# Designing an antibody Fv against Bacteroidota thioredoxin

Target thioredoxin: MNSFETHIKGDKPVIVDFFAEWCGPCKMMPPILKEVKDKVGEKATVLKMDIDKNPAYARRYGVQSVPTLMIFRNGQVVWRTSGVTPAREIIRQLDQL

Starting Fv, with heavy and light chains each numbered sequentially: VH: EVQLVESGGGLVQPGGSLRLSCAASGFTFSKFPMNWVRQAPGKGLEWVANIGPKGYNKYYVDSVRGRFTISRDNAKNSLYLQMNSLRAEDTAVYYCARGIDNDDVPDNGVFAYWGQGTLVTVSS VL: DIQMTQSPSTLSASVGDRVTITCRASQSVYNFLAWYQQKPRKAPKLLIYKASTLQSGVPSRFSGSGSGTEFTLTISSLQPDDFATYYCQQAQKLPHTFGGGTKVEIK

Co-folded model of the target and the binder:
């Protein structure tokens, strides 16, 4: 089981940023996710998933737009959204887990 | 010079099928995601579908999902749109479009290059 | 889906006029907003991207402004070549939606 699958199977929330290098709006997500990580610390893990390098994962999880953000817990997608998403919304979703 | 040339349009009955092609030249085709955008006669523009540079990731507007298939052949510098179960509302000029490549970062959501379009008419 | 509302739908103007077209998004598109010009039976032509960046080869009389949900295309002094239909388009997320268009006609 690779590092991605190991992380998403755990009970600690994992925020996954599905992106593409050709996606202009995707460039806004790294600083947003840094703000999230700075505020939540070890309560969540942040991962990035390039959809061109990982097409099987993009297909498996039904990624139909980039950027797409998903929160995984215990191998399950517990929340997802598409488009640029502000840090306060991501934190709010993490707090509701 | 970037060139995009669509072909394969025509008259087809409802429920029929048609395959559009777009021949690309003047750029490294395999480095760019590609798009189809359509315009019904006398109407505005509607994005239809997108395909990633390697042909793995495909995205569609809801009204065509399950009926249309975007594909590409990078060896032939060609983009395709297979259109099945055609409806009257699919009547439009179909454009092949490529995103911007300014500075260091392409942005596929901004259509800098367009073909001249190919007309699809779905009529009894 | 992000709805794009353009106004006015039709605008009558004379050569030399300052023309302003507005575009409103149903949710923030940040600066991921493009403007296109289209003449009858021709493909659209990109004028402006990222709300205010002029595409190469586009005359400087065209300018764009705005961010978030409200955007403006301005033609500082209308020329005969500028009578056309103009579309805004958001590039923030799929589906990439267009405004309904603004036809600029000779007065």
């Amino acid at each position: 089981m690779n590092s991605f699958e190991t992380h998403i199977k755990g009970d600690k929330p994992v925020i996954v940023d599905f992106f593409a290098e050709w996606c202009g709006p995707c460039k806004m997500m790294p600083p947003i996710l840094k703000e999230v990580k700075d505020k939540v610390g070890e309560k969540a893990t942040v991962l990035k998933m390039d959809i061109d390098k990982n097409p099987a994962y993009a297909r498996r999880y039904g990624v139909q737009s980039v950027p797409t953000l998903m929160i995984f817990r215990n191998g399950q997608v517990v929340w997802r959204t598409s488009g640029v998403t502000p840090a306060r919304e991501i934190i709010r979703q993490l707090d509701q887990l | 010079e970037v060139q995009l040339v669509e072909s394969g349009g025509g008259l087809v009955q409802p429920g029929g099928s048609l395959r559009l092609s777009c021949a690309a030249s003047g750029f490294t085709f395999s480095k760019f995601p590609m798009n189809w955008v359509r315009q019904a006669p006398g109407k505005g523009l509607e994005w239809v579908a997108n395909i990633g540079p390697k042909g793995y990731n495909k995205y569609y507007v809801d009204s065509v999902r399950g009926r249309f298939t975007i594909s590409r052949d990078n060896a032939k510098n060609s983009l395709y749109l297979q259109m099945n179960s055609l409806r009257a509302e699919d009547t439009a000029v179909y454009y092949c479009a490529r995103g911007i490549d300014n500075d260091d970062v392409p942005d596929n959501g901004v259509f800098a290059y367009w073909g001249q379009g190919t007309l699809v008419t779905v009529s009894s | 889906d992000i709805q794009m509302t353009q106004s006015p739908s039709t605008l009558s103007a004379s050569v030399g006029d300052r023309v302003t077209i507005t575009c409103r998004a149903s949710q923030s598109v940040y600066n991921f907003l493009a403007w296109y010009q289209q003449k009858p039976r021709k493909a659209p032509k990109l004028l402006i991207y990222k709300a205010s960046t002029l595409q190469s080869g586009v005359p400087s009389r065209f300018s764009g402004s705005g961010s978030g949900t409200e955007f403006t295309l301005t033609i500082s002094s209308l020329q005969p070549d500028d009578f056309a239909t103009y579309y805004c388009q958001q590039a923030q997320k799929l589906p990439h939606t267009f405004g309904g268009g603004t036809k600029v006609e000779i007065k």

All structures and effects here come from a prediction model rather than measurement, and real binding may differ.

## Loops facing target M28, W22 and G24

Candidate 1: What does light Y30M do to the starting design?

Result: Predicted binding is much weaker. The tyrosine lies against target M28 and V84, whereas with methionine the model cannot place the antibody reliably. This hydrophobic patch may need more support than a slim, flexible chain offers.

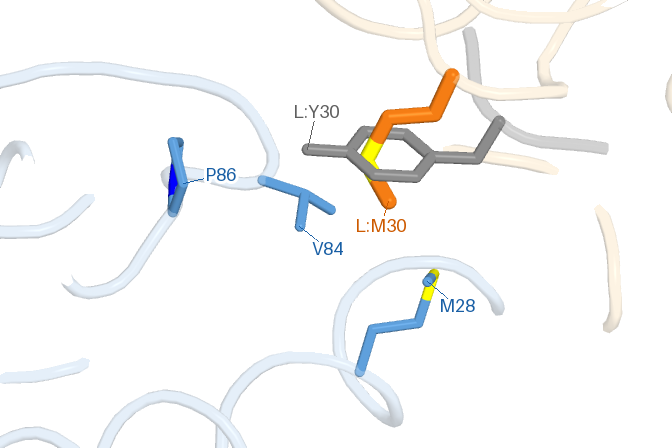
Light Y30M near target M28, V84 and P86, with the old side chain gray, the new one orange and target residues blue. The close-ups each come from a single predicted structure, whose polar contacts are dashed; the text counts only contacts that most of the models share.

Candidate 2: How does heavy P33W fare?

Result: Predicted affinity decreases sharply. The compact proline rests on target W22, and the mutant has no dependable binding position. A second tryptophan is probably too bulky here.

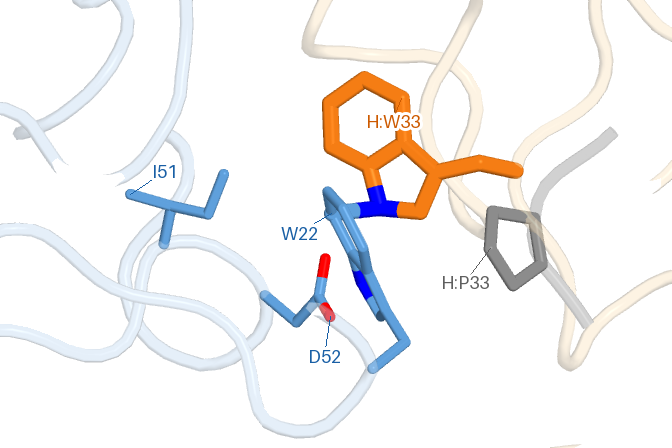
Heavy P33W near target W22, I51 and D52.

Candidate 3: What follows from heavy D107L?

Result: By the model, the antibody is far less likely to bind. The aspartate sits against target G24, while leucine leaves the docking uncertain. A short, charged side chain may suit this loop's shape or exposure to water. The starting design remains the parent sequence.

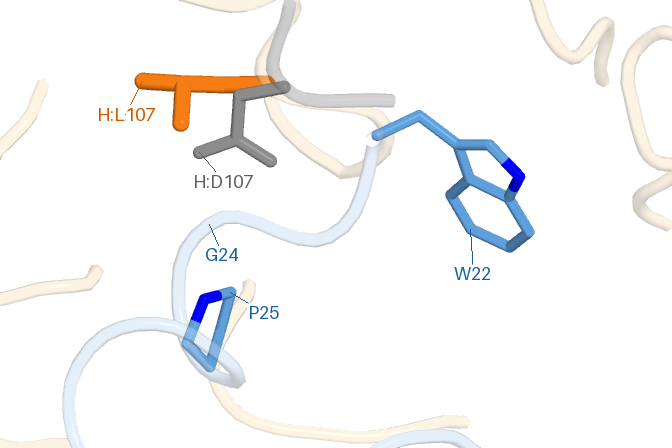
Heavy D107L near target W22, G24 and P25.

## CDR-H2 and the light-chain loops

Candidate 4: What is the effect of heavy N50V?

Result: Predicted affinity increases greatly, and this becomes the parent sequence. The asparagine only grazes target W22, and valine makes no lasting target contact, so contacts do not explain the gain. Valine might improve packing within the antibody.

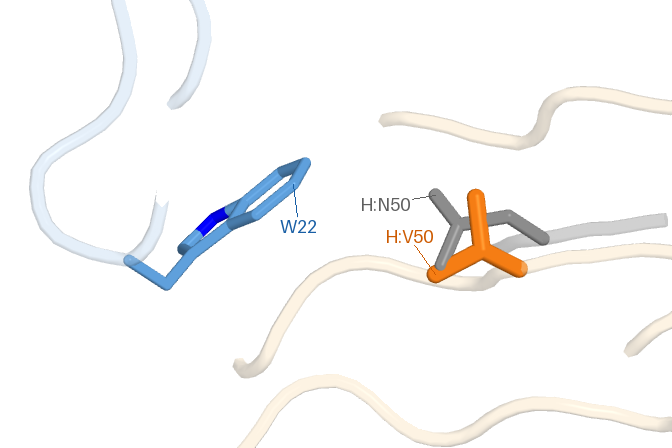
Heavy N50V near target W22.

Candidate 5: How does heavy N57R compare with the parent sequence?

Result: Predicted affinity is far lower. The asparagine fits against target I51 and hydrogen-bonds to its backbone and to target D52. With arginine, no reliable complex emerges, plausibly because it is too long to reproduce those close bonds.

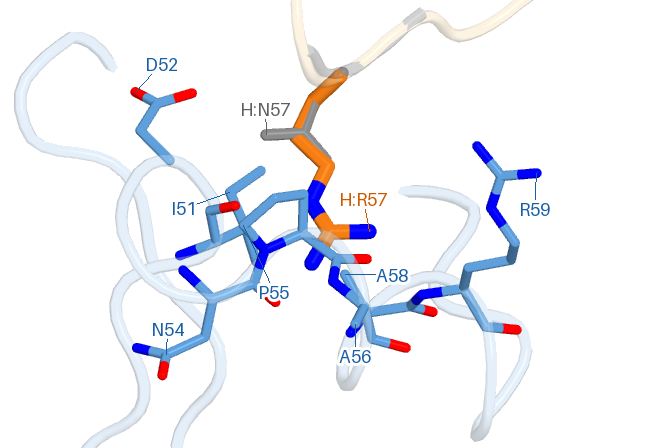
Heavy N57R, overlaid on the earlier design's pose, near target I51, D52 and P55.

Candidate 6: What happens with heavy Y59K plus light A91T?

Result: Predicted binding is much weaker. Heavy Y59 contacts target I51 and Q64, and light A91 brushes target P25; the mutant's placement is uncertain. Trading an aromatic ring for a charge beside an isoleucine could be costly, but neither mutation is tested alone.

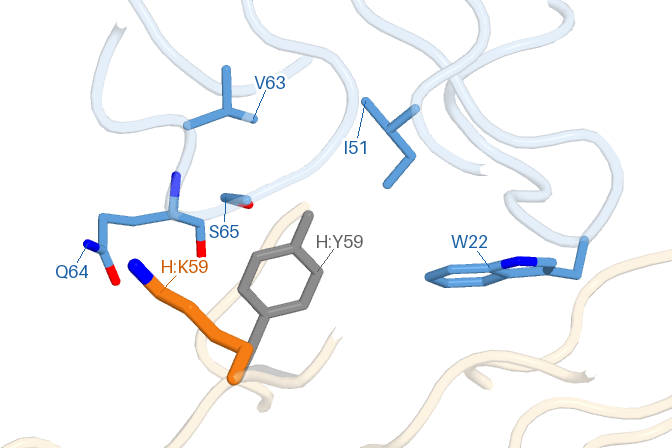
Heavy Y59K, overlaid on the earlier design's pose, near target W22, I51 and Q64.

Candidate 7: What about light F32M together with light K93R?

Result: The model finds this pair far less likely to bind. Light F32 covers target G24, P25 and M28, while light K93 meets target G83. The mutant settles into no convincing position. Loss of the broad ring is a plausible cause, though the two effects cannot be separated.

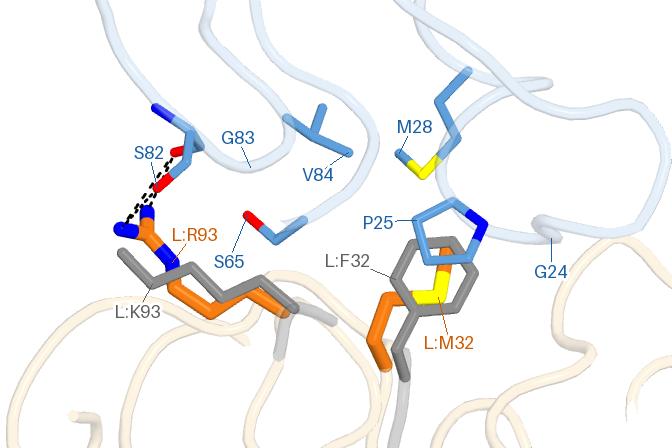
Light F32M and K93R near target G24, P25, M28 and G83.

Candidate 8: How do heavy V50N and light H96L fare together?

Result: Predicted affinity decreases steeply, so the parent sequence keeps heavy V50. The restored asparagine skims target W22, and neither residue at light 96 holds a target contact. Elsewhere, heavy Y59 loses target I51 and heavy D107 loses target G24. Candidate 4 makes the reversion a likely cause, although light H96L may contribute.

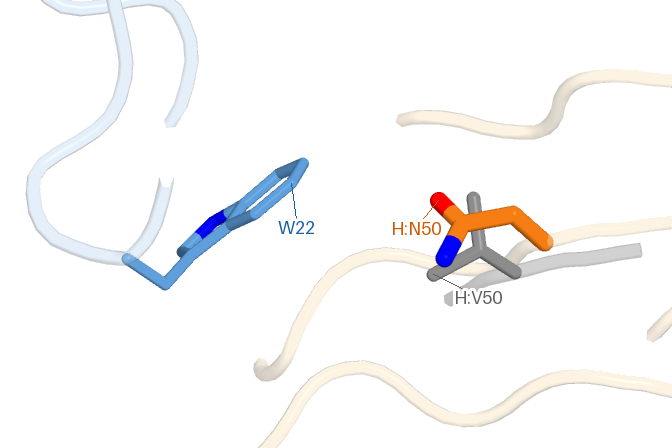
Heavy V50N near target W22.

Candidate 9: What does heavy Y59F do?

Result: Predicted binding is stronger, and the mutation joins the parent sequence. Phenylalanine keeps the contacts with target I51 and Q64 and adds target W22. Without its hydroxyl, the ring may sit more comfortably among nonpolar neighbours. Elsewhere, light Q92 gains contact with target V84, while light Y30 loses a hydrogen bond to that residue's backbone.

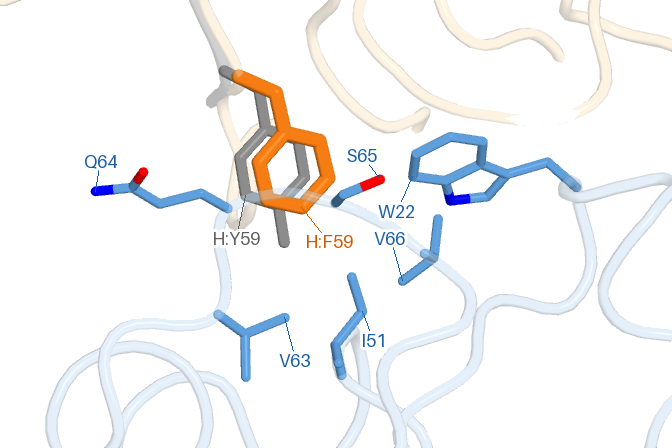
Heavy Y59F near target W22, I51 and Q64.

## CDR-H3 and CDR-L3

Candidate 10: What comes of heavy N108D?

Result: Predicted affinity is about the same, and the parent sequence stands. Both residues lean on target W22, and the aspartate adds a backbone-to-backbone hydrogen bond with it. The similarly sized side chain seems tolerated despite its charge.

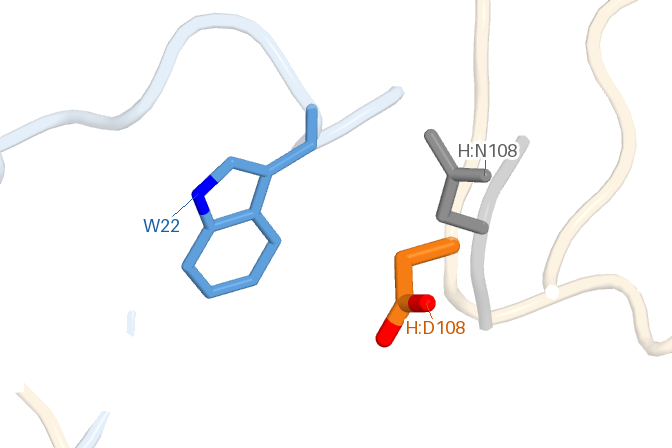
Heavy N108D near target W22.

Candidate 11: How does light A91N fare?

Result: Predicted binding is essentially unchanged, and alanine stays. Either residue only brushes target P25, so the added amide apparently finds little to engage.

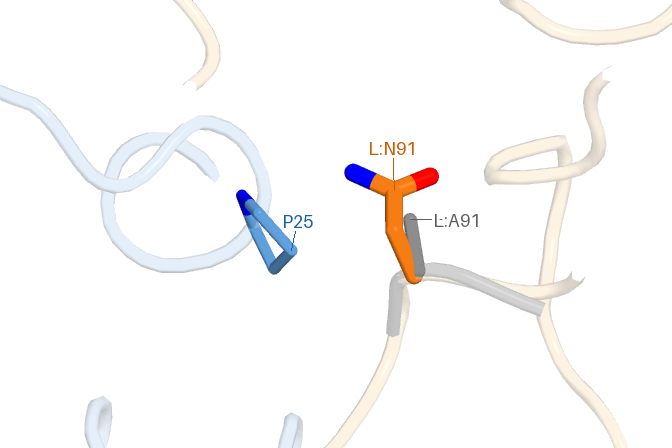
Light A91N near target P25.

Candidate 12: What is the effect of light K93T?

Result: By the model, the antibody is about as likely to bind, and lysine is retained. Contacts with target S82 and G83 give way to a hydrogen bond with target S65. Hydrogen bonds also appear from heavy R65 to target Q64 and from light Y30 to the target V84 backbone. These gains may simply offset the lost packing.

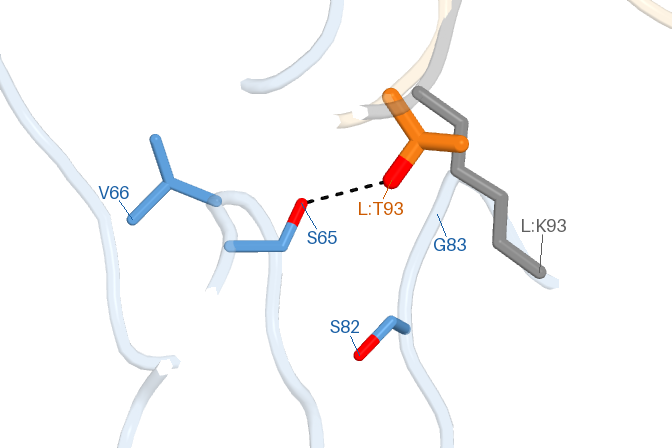
Light K93T near target S65, S82 and G83.

Candidate 13: What happens when heavy N108D accompanies light L94S?

Result: Predicted affinity is higher, and both mutations enter the parent sequence. Heavy 108 stays against target W22. At light 94, leucine's contact with target S65 is replaced by a hydrogen bond from serine to the target Q64 backbone. Heavy F59 also reaches target S65 and V66, perhaps because serine leaves more room. Since heavy N108D alone makes little difference, the gain probably depends on light L94S, by itself or in combination.

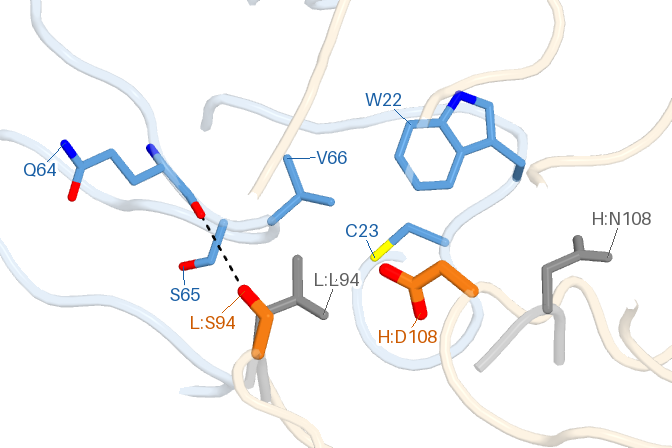
Light L94S and heavy N108D near target W22, Q64 and S65.

## Around target V84 and W22

Candidate 14: What do light Y30I and light K93S do together?

Result: Predicted affinity holds roughly level, and neither mutation is kept. Isoleucine preserves the contacts with target M28 and V84 but lacks tyrosine's hydrogen bond to the latter's backbone. Serine gives up lysine's packing against target S82 and G83, only skimming target S65, V66 and G83. Heavy F59 gains target V63, while light F32 loses target G24. A branched hydrophobic residue may serve at light 30 better than methionine, though candidate 1 has a different background.

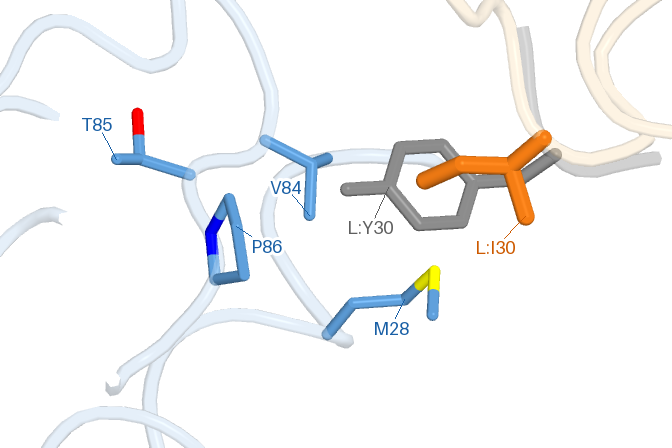
Light Y30I near target M28 and V84.

Candidate 15: How does heavy D108V with light A91M compare?

Result: Predicted binding is weaker, so the parent sequence stands. Valine still meets target W22 and methionine, like alanine, scarcely reaches target P25, but heavy P106 loses its backbone hydrogen bond with target G24. Either the branched valine or the larger methionine might shift CDR-H3.

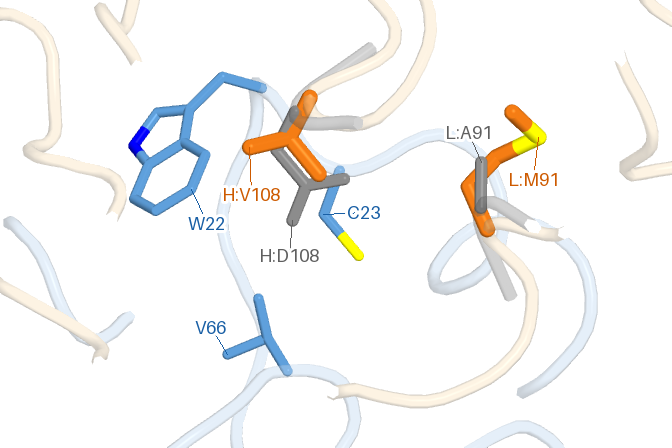
Heavy D108V and light A91M near target W22, C23 and V66.

Candidate 16: What follows from heavy P53V?

Result: Predicted affinity is little changed, and proline stays. Valine takes over the contact with target W22, and heavy F59 gains target V63. Either compact nonpolar residue appears adequate.

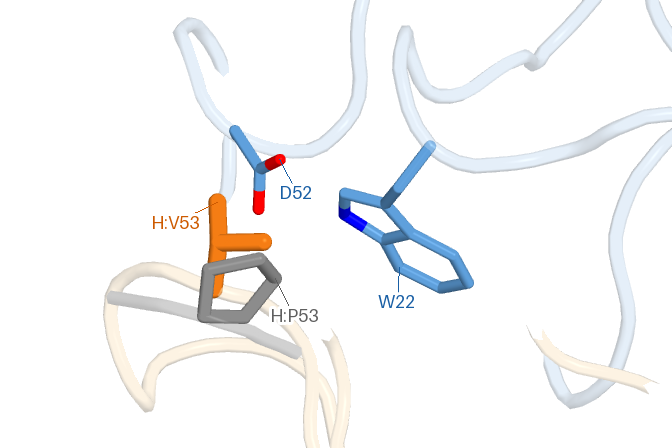
Heavy P53V near target W22 and D52.

## The whole interface

Candidate 13 is the best design overall. It carries heavy N50V, Y59F and N108D with light L94S, its interface is modelled with confidence, and its predicted binding is much stronger than the starting design's.

Final sequence: VH: EVQLVESGGGLVQPGGSLRLSCAASGFTFSKFPMNWVRQAPGKGLEWVAVIGPKGYNKFYVDSVRGRFTISRDNAKNSLYLQMNSLRAEDTAVYYCARGIDNDDVPDDGVFAYWGQGTLVTVSS VL: DIQMTQSPSTLSASVGDRVTITCRASQSVYNFLAWYQQKPRKAPKLLIYKASTLQSGVPSRFSGSGSGTEFTLTISSLQPDDFATYYCQQAQKSPHTFGGGTKVEIK

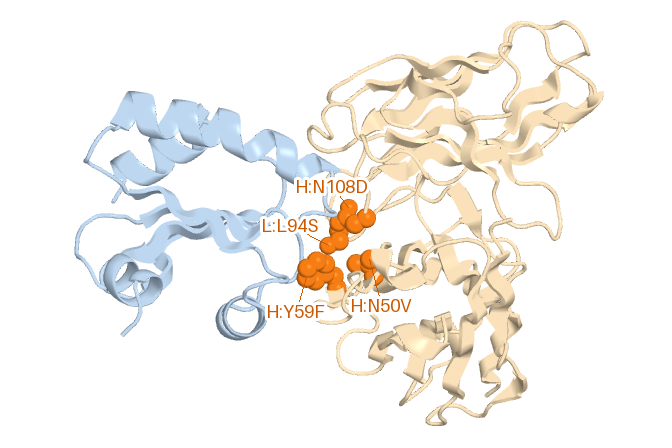
The final complex, with the target pale blue, the antibody pale orange and side chains that differ from the start as orange spheres.

The predictions favor surrounding target W22 with compact residues at heavy 33 and 53, proline at heavy 106, and asparagine or aspartate at heavy 108. Phenylalanine at heavy 59 links that tryptophan to target I51 and the target loop from Q64 to V66. Valine is strongly preferred over asparagine at heavy 50, apparently for indirect reasons.

Short polar side chains suit the target's accessible backbone: heavy N57 at target I51, and light S94 at target Q64. Heavy Y56 rests on target D52 and P55. The target surface around P25, M28 and V84 takes hydrophobic cover from light F32 and from tyrosine or isoleucine at light 30, with light Q92 alongside. Light 93 tolerates small polar residues.

The predictions disfavor tryptophan at heavy 33, arginine at heavy 57, leucine at heavy 107 and methionine at light 30. Less certainly, because the evidence comes from paired mutations, they argue against replacing the rings at heavy 59 and light 32 with flexible chains, or combining valine at heavy 108 with methionine at light 91.